# Substitutions in an antibody Fv directed at a MIP18 family-like domain

The binder covered a loop-rich surface of a MIP18 family-like domain-containing protein from the Bacteroidota/Chlorobiota group. This surface comprised an acidic loop, an arginine-bearing loop, the adjoining helix and a hydrophobic patch.

Target sequence: MAKIDQLNETEQDILEIIKTVPDPEVSVNIVDLGLIYEVDHNEEDKQIHVIMTLSARGCPVGDTILQHVQTVVSNMYPGFHVDVDLVWEPQWTPELITEDGRAQLDGGF

Starting Fv: VH: QVQLQQSGPRLVRPSQTLSLTCAISGDSVNSKVPVVSWIRQSPSRGLEWLGRTVIAWDVTNYYAVSVKSRITVNPDTSRNQFTLQLNSVTPEDTALYYCAREIYRMLTQEYREYWGQGTLVTVSS VL: QSALTQPASVSGSPGQSITISCTGTSSNIGDYDVVSWYQQHPDKAPKVLLYDVSKRTSGVSSRFSGSKSGNTASLTISGLQAEDQADYHCSSLAKRNVWVFGGGTKLTVL

A model of the two together, with the target as the first chain:
């Protein structure tokens, strides 16, 4: 995920805020599950753009997750226009789970 | 194994409320995100999706436009049950009613649906 | 009547391949890739075969495959067997977070 590997300092801070959003089925945050693909911050235009995916197209909790991401980022960046966009390419696989996410899953949390 | 047991009356008079209960066993409501749908089937209409209840921190209900003014689904997570109420029924509500439980396992990417046995409800005077 | 259009019946001989179509609109099949296919034997509840257009549920034979082009989804059954004789239904996500079904297709294996 090239964009996630190229975040500036502010975008990294936004990513840490998104880590407060858990997946309702799996007790691991959605960043460590590999669901966040890109974070773009434009201070001049007062815009934040989050590009993310879900584990399945018909995911029943998708709306809930996207709204939580919108809410937590908007609360920390008042005055910004926050867009959270759902994409399906590249397709999510369990390989995208981070080392920390995998450790939480293997540790029986 | 996950099993869905349906209960409720088989005969309902026009203008009354149809009430059906779906009890889920072998699957804890608290262990996963409950997703339960109601579907009915008749010779004239085929399968018809009525609604879907999703419990992910909060309860969210989605209802088909055709019944939205008359339908309510009430979850009881302590009993692992979902109750459908359809008000002001007419003979056109005569159908075989199903509940279904959707389960998607993110880590294994497995999807399953478990359906109840069906309850034939006749609306007639 | 039904939001999704399926042929009323299809027939085939053992060993043949058959395809069942499910045609909707841009507001359901066209805009979403959330199509399911169900097999229903007499006096039984429907059983999901495919979800998200082409993904098979666990235990479903690879003889069942799904695809989508524009507003039409398709179920293909290869190597037709007598036990495949059943009713087949499609469903799709539609706008405003509702789901719609096709009218069903009766498959006869001759």
């Amino acid at each position: 995920m090239a964009k996630i590997d190229q975040l500036n300092e502010t975008e990294q801070d936004i990513l840490e805020i998104i880590k407060t959003v858990p997946d309702p089925e799996v007790s691991v945050n959605i960043v460590d599950l590999g669901l966040i693909y890109e974070v773009d911050h434009n201070e001049e235009d007062k815009q934040i753009h989050v590009i993310m995916t879900l584990s399945a197209r018909g995911c029943p909790v998708g709306d809930t997750i996207l709204q939580h991401v919108q809410t937590v980022v908007s609360n920390m960046y008042p005055g910004f226009h926050v867009d959270v966009d759902l994409v399906w390419e590249p397709q999510w696989t369990p390989e995208l789970i981070t080392e920390d996410g995998r450790a939480q899953l293997d540790g029986g949390f | 194994q996950v099993q869905l047991q349906q209960s409720g009356p088989r005969l309902v008079r026009p203008s009354q409320t149809l009430s059906l209960t779906c009890a889920i066993s072998g699957d804890s409501v608290n262990s996963k995100v409950p997703v339960v749908s109601w579907i009915r089937q008749s010779p004239s209409r085929g399968l018809e999706w009525l609604g879907r209840t999703v419990i992910a921190w909060d309860v969210t209900n989605y209802y088909a436009v055709s019944v939205k003014s008359r339908i309510t689904v009430n979850p009881d997570t302590s009993r692992n049950q979902f109750t459908l109420q359809l008000n002001s029924v007419t003979p056109e509500d005569t159908a075989l009613y199903y509940c279904a439980r959707e389960i998607y396992r993110m880590l294994t990417q497995e999807y399953r649906e478990y359906w109840g046995q069906g309850t034939l409800v006749t609306v007639s005077s | 009547q039904s939001a999704l259009t399926q042929p009323a019946s299809v027939s085939g001989s053992p060993g043949q391949s058959i395809t069942i179509s499910c045609t909707g609109t841009s507001s359901n099949i066209g805009d979403y890739d959330v199509v399911s296919w169900y097999q229903q034997h007499p006096d039984k509840a429907p059983k999901v075969l495919l979800y998200d257009v082409s993904k098979r549920t666990s235990g479903v034979s690879s003889r069942f495959s799904g695809s989508k082009s524009g507003n039409t989804a398709s179920l293909t059954i290869s190597g037709l067997q007598a036990e495949d004789q059943a009713d087949y239904h499609c469903s799709s996500l539609a706008k405003r977070n509702v789901w719609v079904f096709g009218g069903g297709t009766k498959l006869t294996v001759l």

All structures and binding outcomes described here were computed, not measured. Binder residues are marked HC (heavy chain) or LC (light chain), and unmarked residues belong to the target. Numbering is sequential along each chain rather than by an antibody scheme. The starting Fv served as the first lead.

## Design 1: HC p.Val54Glu, HC p.Tyr104Ser, LC p.Asp33Tyr

Originally, HC Val54 rested against Pro60, HC Tyr104 touched Ala56 and hydrogen-bonded to the Ser55 backbone, and LC Asp33 formed a salt bridge with Arg57. When the binder was modified through these substitutions, its predicted affinity fell, and the lead was kept.

The pose shifted. HC Glu54 met Pro60 and Val61, while HC Ser104 and LC Tyr33 only grazed the target. Lost aromatic packing or a charge beside nonpolar residues may have contributed.

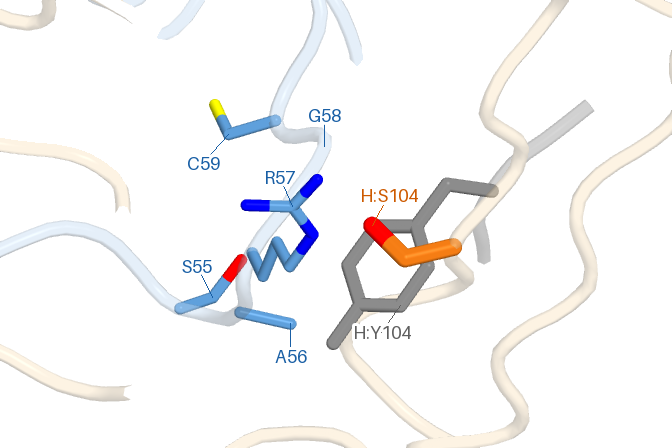
HC p.Tyr104Ser beside Ser55 to Cys59, with the old side chain gray, the new one orange and target residues blue. Only one of the repeated predictions is pictured each time, with dashes for its possible hydrogen bonds; the text goes by what most predictions agree on, which may be fewer bonds.

## Design 2: HC p.Val54Ile, HC p.Gln109Val, LC p.Asp52Glu

HC Val54 had touched Pro60 and HC Gln109 Pro94, while LC Asp52 hydrogen-bonded to the Arg57 backbone. Following these substitutions, the complex showed essentially unchanged predicted binding, and the lead stood.

All three contacts faded, suggesting that they contributed little.

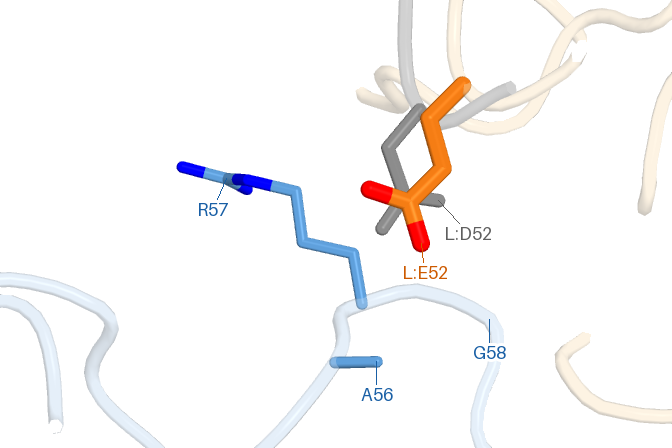
LC p.Asp52Glu beside Ala56, Arg57 and Gly58.

## Design 3: HC p.Met106Lys, LC p.Val34Ala

HC Met106 had occupied the largely hydrophobic patch of Val26, Leu33, Leu35, Ser55 and Trp92, and LC Val34 lay against Arg57 and Gly58. The pair weakened predicted binding and was discarded.

HC Lys106 formed salt bridges with Asp23 and Glu25 but left the nonpolar residues, while LC Ala34 scarcely reached the target. The new charge pairs probably did not repay the lost packing.

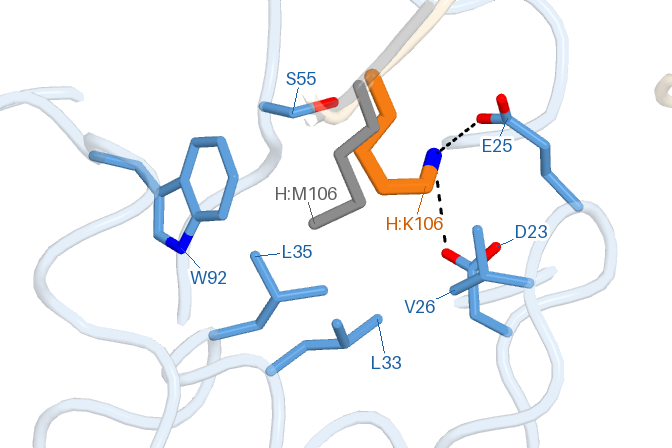
HC p.Met106Lys with Asp23, Glu25, Val26 and Trp92.

## Design 4: HC p.Pro34Ile, HC p.Met106Ile, HC p.Gln109Gly

HC Pro34 had no stable contact, HC Met106 filled the patch, and HC Gln109 touched Pro94. Were these substitutions adopted, the target was expected to be held about equally tightly, so the lead remained.

HC Ile34 and HC Gly109 lacked steady partners. HC Ile106 touched Asp23 and bonded through its backbone to Ser55. New HC Tyr104 contacts with Ser55, Ala56 and Cys59 may have offset withdrawal from the patch.

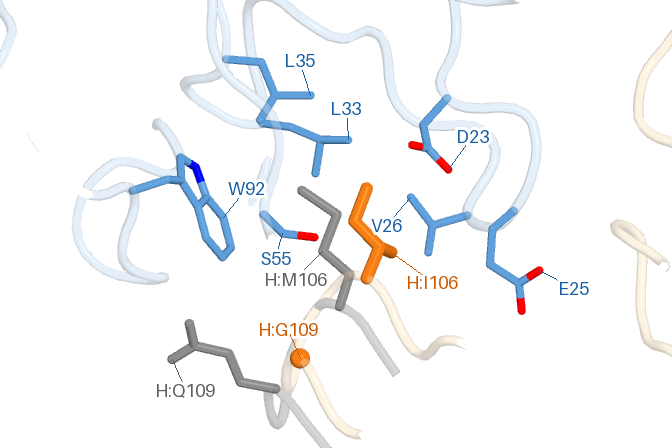
HC p.Met106Ile and HC p.Gln109Gly with Asp23, Ser55 and Trp92.

## Design 5: HC p.Tyr104Phe, HC p.Leu107Tyr

HC Tyr104 had engaged Ser55 and Ala56, and HC Leu107 touched Leu105. The binder bearing both substitutions was predicted to stick about as well as the current lead, which was retained.

HC Phe104 made only glancing contact. HC Tyr107 hydrogen-bonded to Asp23 and took over part of the patch from HC Met106, apparently redistributing the packing without net benefit.

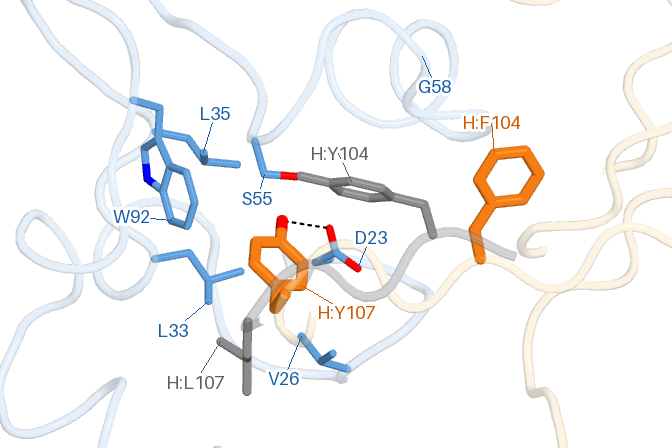
HC p.Leu107Tyr and HC p.Tyr104Phe with Asp23, Leu33, Ser55 and Trp92.

## Design 6: HC p.Met106Phe, HC p.Glu113Ser

HC Met106 had covered the patch, whereas HC Glu113 had no steady partner. This variant's modelled grip was tighter than before, and it became the current lead.

HC Phe106 kept the patch contacts and added a backbone hydrogen bond to Glu25, while HC Tyr62 bonded to Asp63. A rigid ring plausibly suited the patch. However, HC Ser113, though unengaged, removed a negative charge and might also have helped against this acidic target.

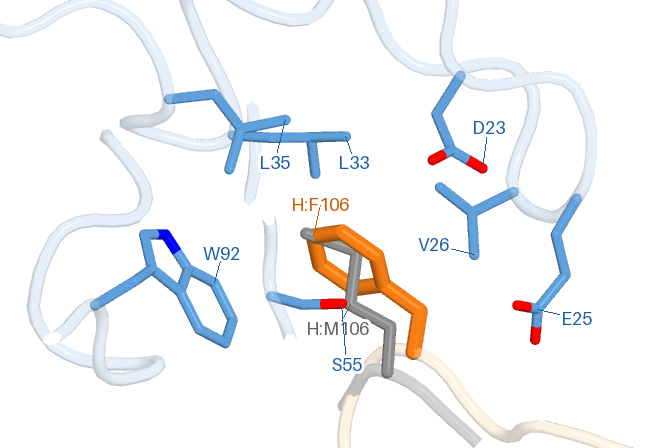
HC p.Met106Phe with Glu25, Val26, Leu33, Leu35 and Trp92.

## Design 7: HC p.Trp57Tyr, LC p.Val34Tyr

HC Trp57 had spanned Pro22, Pro24, Thr64 and His68, and LC Val34 touched Arg57 and Gly58. With the binder thus modified, its computed affinity fell, and neither substitution was kept.

Both tyrosines retained these partners and added hydrogen bonds, HC Tyr57 to the Pro22 backbone and LC Tyr34 to that of Arg57. These gains did not explain the decline, which may have reflected packing lost elsewhere, at Pro60 and Val61.

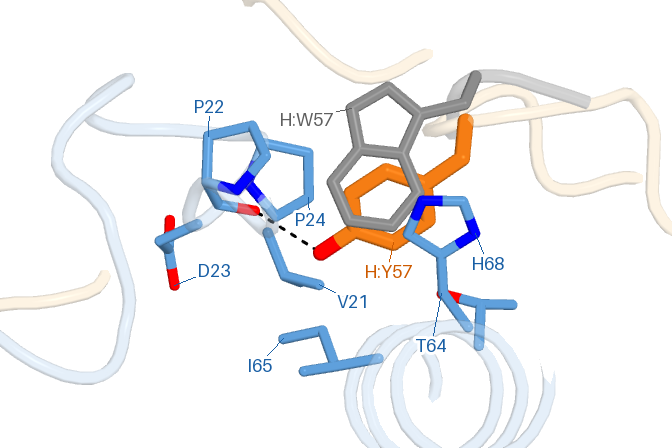
HC p.Trp57Tyr with Pro22, Pro24, Thr64 and His68, the old binder superimposed on the new pose.

## Design 8: HC p.Trp57Gln, HC p.Tyr104Val, LC p.Arg96Asn

HC Trp57 had bridged the acidic loop and helix, HC Tyr104 touched Gly58 and Pro60, and LC Arg96 formed a salt bridge with Asp63. Following these substitutions, the complex showed severely impaired predicted binding, and the design was dropped.

The pose moved, HC Gln57 retained only His68, and the other two residues disengaged. Removing two aromatic surfaces and a charge pair together probably undermined the interface.

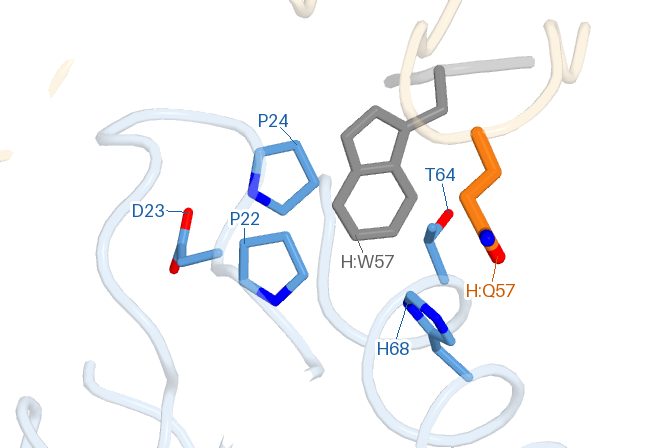
HC p.Trp57Gln with Pro22, Pro24, Thr64 and His68.

## Design 9: HC p.Val33Arg, HC p.Ala56Phe

HC Val33 and HC Ala56 had both nestled against Pro24 and Val61, the former also touching Glu25. The substitutions greatly weakened predicted binding and were rejected.

No reliable pose emerged, so new contacts could not be assigned. The larger side chains may not have fitted this closely packed region.

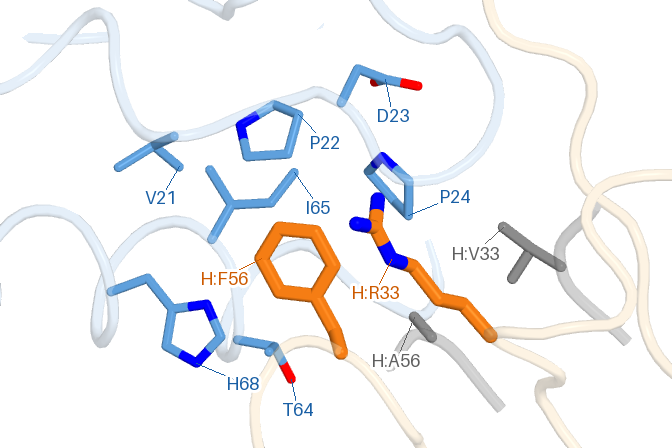
HC p.Ala56Phe and HC p.Val33Arg with Pro22, Pro24 and Thr64.

## Design 10: HC p.Lys32His, HC p.Arg105Lys, LC p.Val34Tyr

HC Lys32 had leaned on Glu25, which HC Arg105 merely brushed, and LC Val34 met Arg57 and Gly58. Were this set adopted, the target was expected to be held far more weakly, so the lead stayed.

Both HC positions withdrew from Glu25, HC Phe106 lost its bond to that residue, and LC Tyr34 kept only Arg57. Disruption around Glu25 was one possible cause, and the bulky tyrosine, shared with design 7, was another.

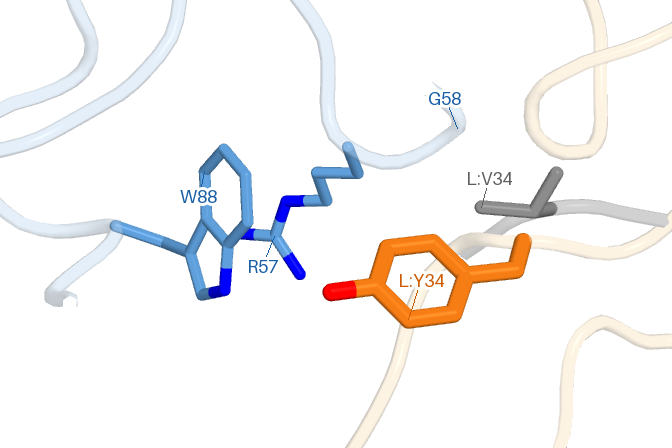
LC p.Val34Tyr with Arg57, Gly58 and Trp88.

## Design 11: HC p.Pro34Ile, HC p.Thr60Asn

HC Pro34 had lacked a steady contact, and HC Thr60 only skimmed Thr64. The binder bearing these substitutions was predicted to stick better than the current lead and replaced it.

HC Asn60 and nearby HC Asp58 both hydrogen-bonded to Thr64, suggesting that the amide reached the helix more readily. HC Ile34 remained unengaged but might have altered its loop's shape.

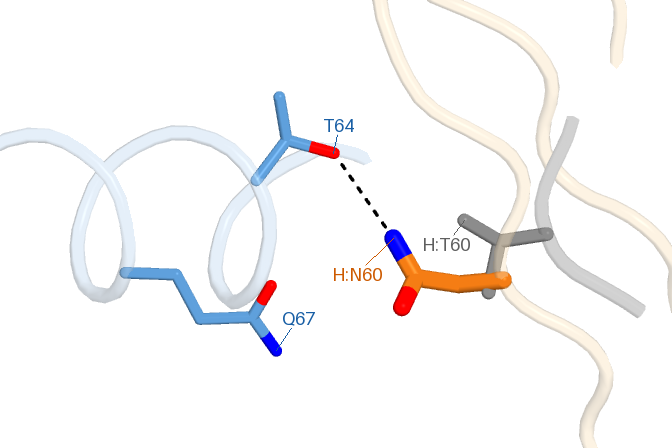
HC p.Thr60Asn with Thr64 and Gln67.

## Design 12: HC p.Ala56Ser, HC p.Phe106Leu, LC p.Leu93Thr

HC Ala56 had touched Pro24, HC Phe106 covered Val26, Leu33, Ser55 and Trp92, and LC Leu93 grazed Arg57. The variant's modelled grip was looser than before, and it was set aside.

HC Ser56 still met Pro24, and LC Thr93 had no stable partner. HC Leu106 lost Val26 and Leu33, so incomplete coverage of the patch was a likely contributor.

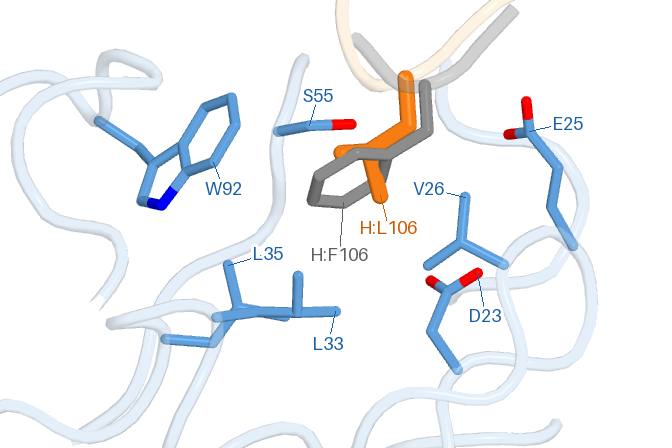
HC p.Phe106Leu with Val26, Leu33, Ser55 and Trp92.

## Design 13: HC p.Asn60Thr, HC p.Gln109Arg, LC p.Val34Ala

HC Asn60 had bonded to Thr64 and HC Gln109 to the Ser55 backbone, while LC Val34 contacted Arg57 and Gly58. Through these substitutions the binder's predicted affinity fell, leaving the lead in place.

HC Arg109 touched Ser55 and bonded to the Trp92 backbone, but HC Thr60 and LC Ala34 made only marginal contact. HC Asp58 also released Thr64, consistent with a role for the hydrogen bonds gained in design 11.

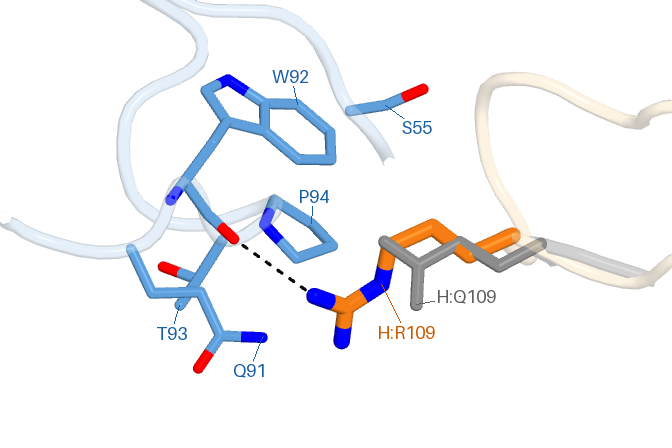
HC p.Gln109Arg with Ser55, Trp92 and Pro94.

## Design 14: HC p.Arg112Phe, LC p.Thr57Pro, LC p.Lys95Glu

None of the replaced residues had touched the target consistently. Following the substitutions, the complex showed improved predicted binding, and this design became the current lead.

The new residues likewise lacked stable contacts. Elsewhere, HC Tyr104 gained Cys59 and LC Tyr32 gained Arg57, while LC Asn97 lost Pro60. The contacts offered no clear explanation, and the effect was possibly indirect.

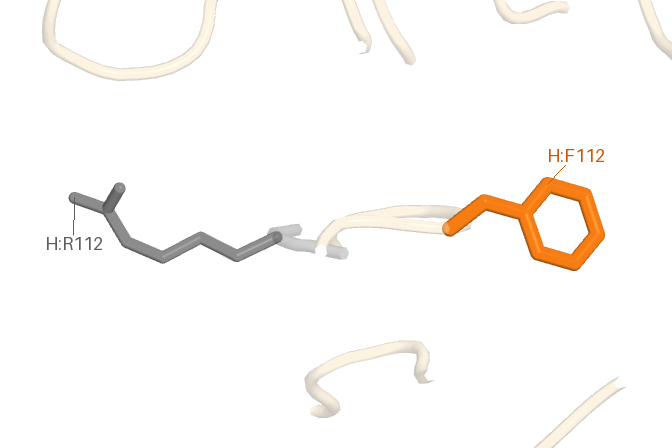
HC p.Arg112Phe, the old binder superimposed on the new pose, with no target residue near enough to draw.

## Design 15: LC p.Tyr32Asn, LC p.Val34Ile

LC Tyr32 had rested against Arg57, while LC Val34 by now only brushed Arg57 and Gly58. The pair left predicted binding essentially unchanged and was not carried forward.

Both new residues touched the target only lightly, implying that the ring's contact with Arg57 was dispensable.

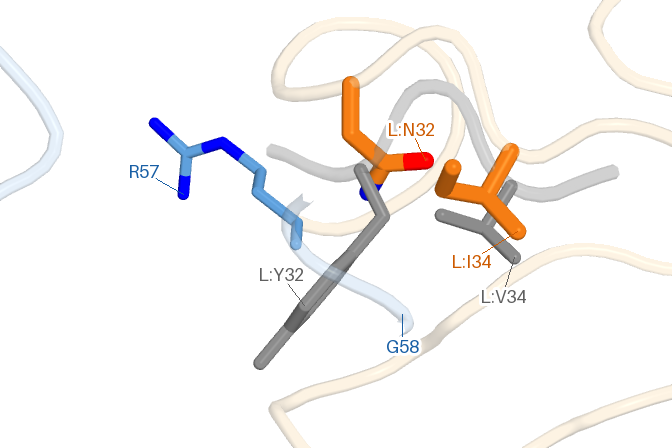
LC p.Tyr32Asn and LC p.Val34Ile with Arg57 and Gly58.

## The resulting Fv and the target's preferences

Design 14 was the best overall, with a confidently modelled interface and far better predicted binding than the starting Fv. It carried p.Pro34Ile, p.Thr60Asn, p.Met106Phe, p.Arg112Phe and p.Glu113Ser in HC, and p.Thr57Pro and p.Lys95Glu in LC.

Final sequence: VH: QVQLQQSGPRLVRPSQTLSLTCAISGDSVNSKVIVVSWIRQSPSRGLEWLGRTVIAWDVNNYYAVSVKSRITVNPDTSRNQFTLQLNSVTPEDTALYYCAREIYRFLTQEYFSYWGQGTLVTVSS VL: QSALTQPASVSGSPGQSITISCTGTSSNIGDYDVVSWYQQHPDKAPKVLLYDVSKRPSGVSSRFSGSKSGNTASLTISGLQAEDQADYHCSSLAERNVWVFGGGTKLTVL

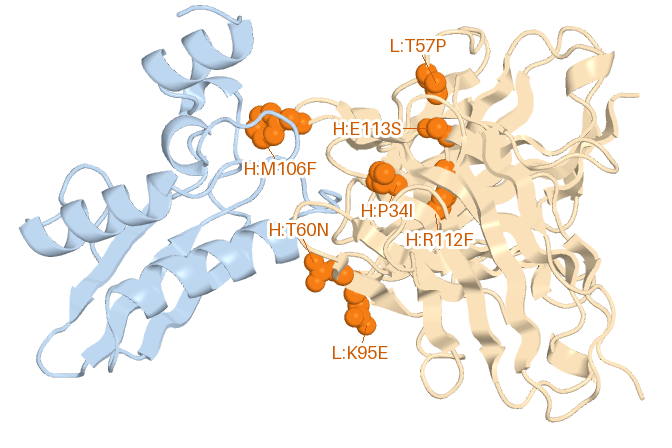
The final complex, with the target pale blue, the binder pale orange and side chains differing from the start as orange spheres.

Because no substitution was tested alone, positional preferences remained inferences. The predictions favored an interface carried by heavy-chain aromatics: HC Phe106 on Val26, Leu33 and Trp92, HC Trp57 between the acidic loop's prolines and the helix, and HC Tyr104 against Cys59 to Val61. They also favored compact HC Val33 and HC Ala56 beside Pro24, with polar partners around this core: HC Lys32 at Glu25, HC Asp58 and HC Asn60 at Thr64, and HC Tyr62 and LC Arg96 at Asp63.

The predictions disfavored designs with lysine or leucine at HC 106, replacement of HC Trp57, small residues at HC 104, bulk at HC 33 and HC 56, or alanine or tyrosine at LC 34. Added hydrogen bonds and salt bridges did not reliably compensate for lost packing.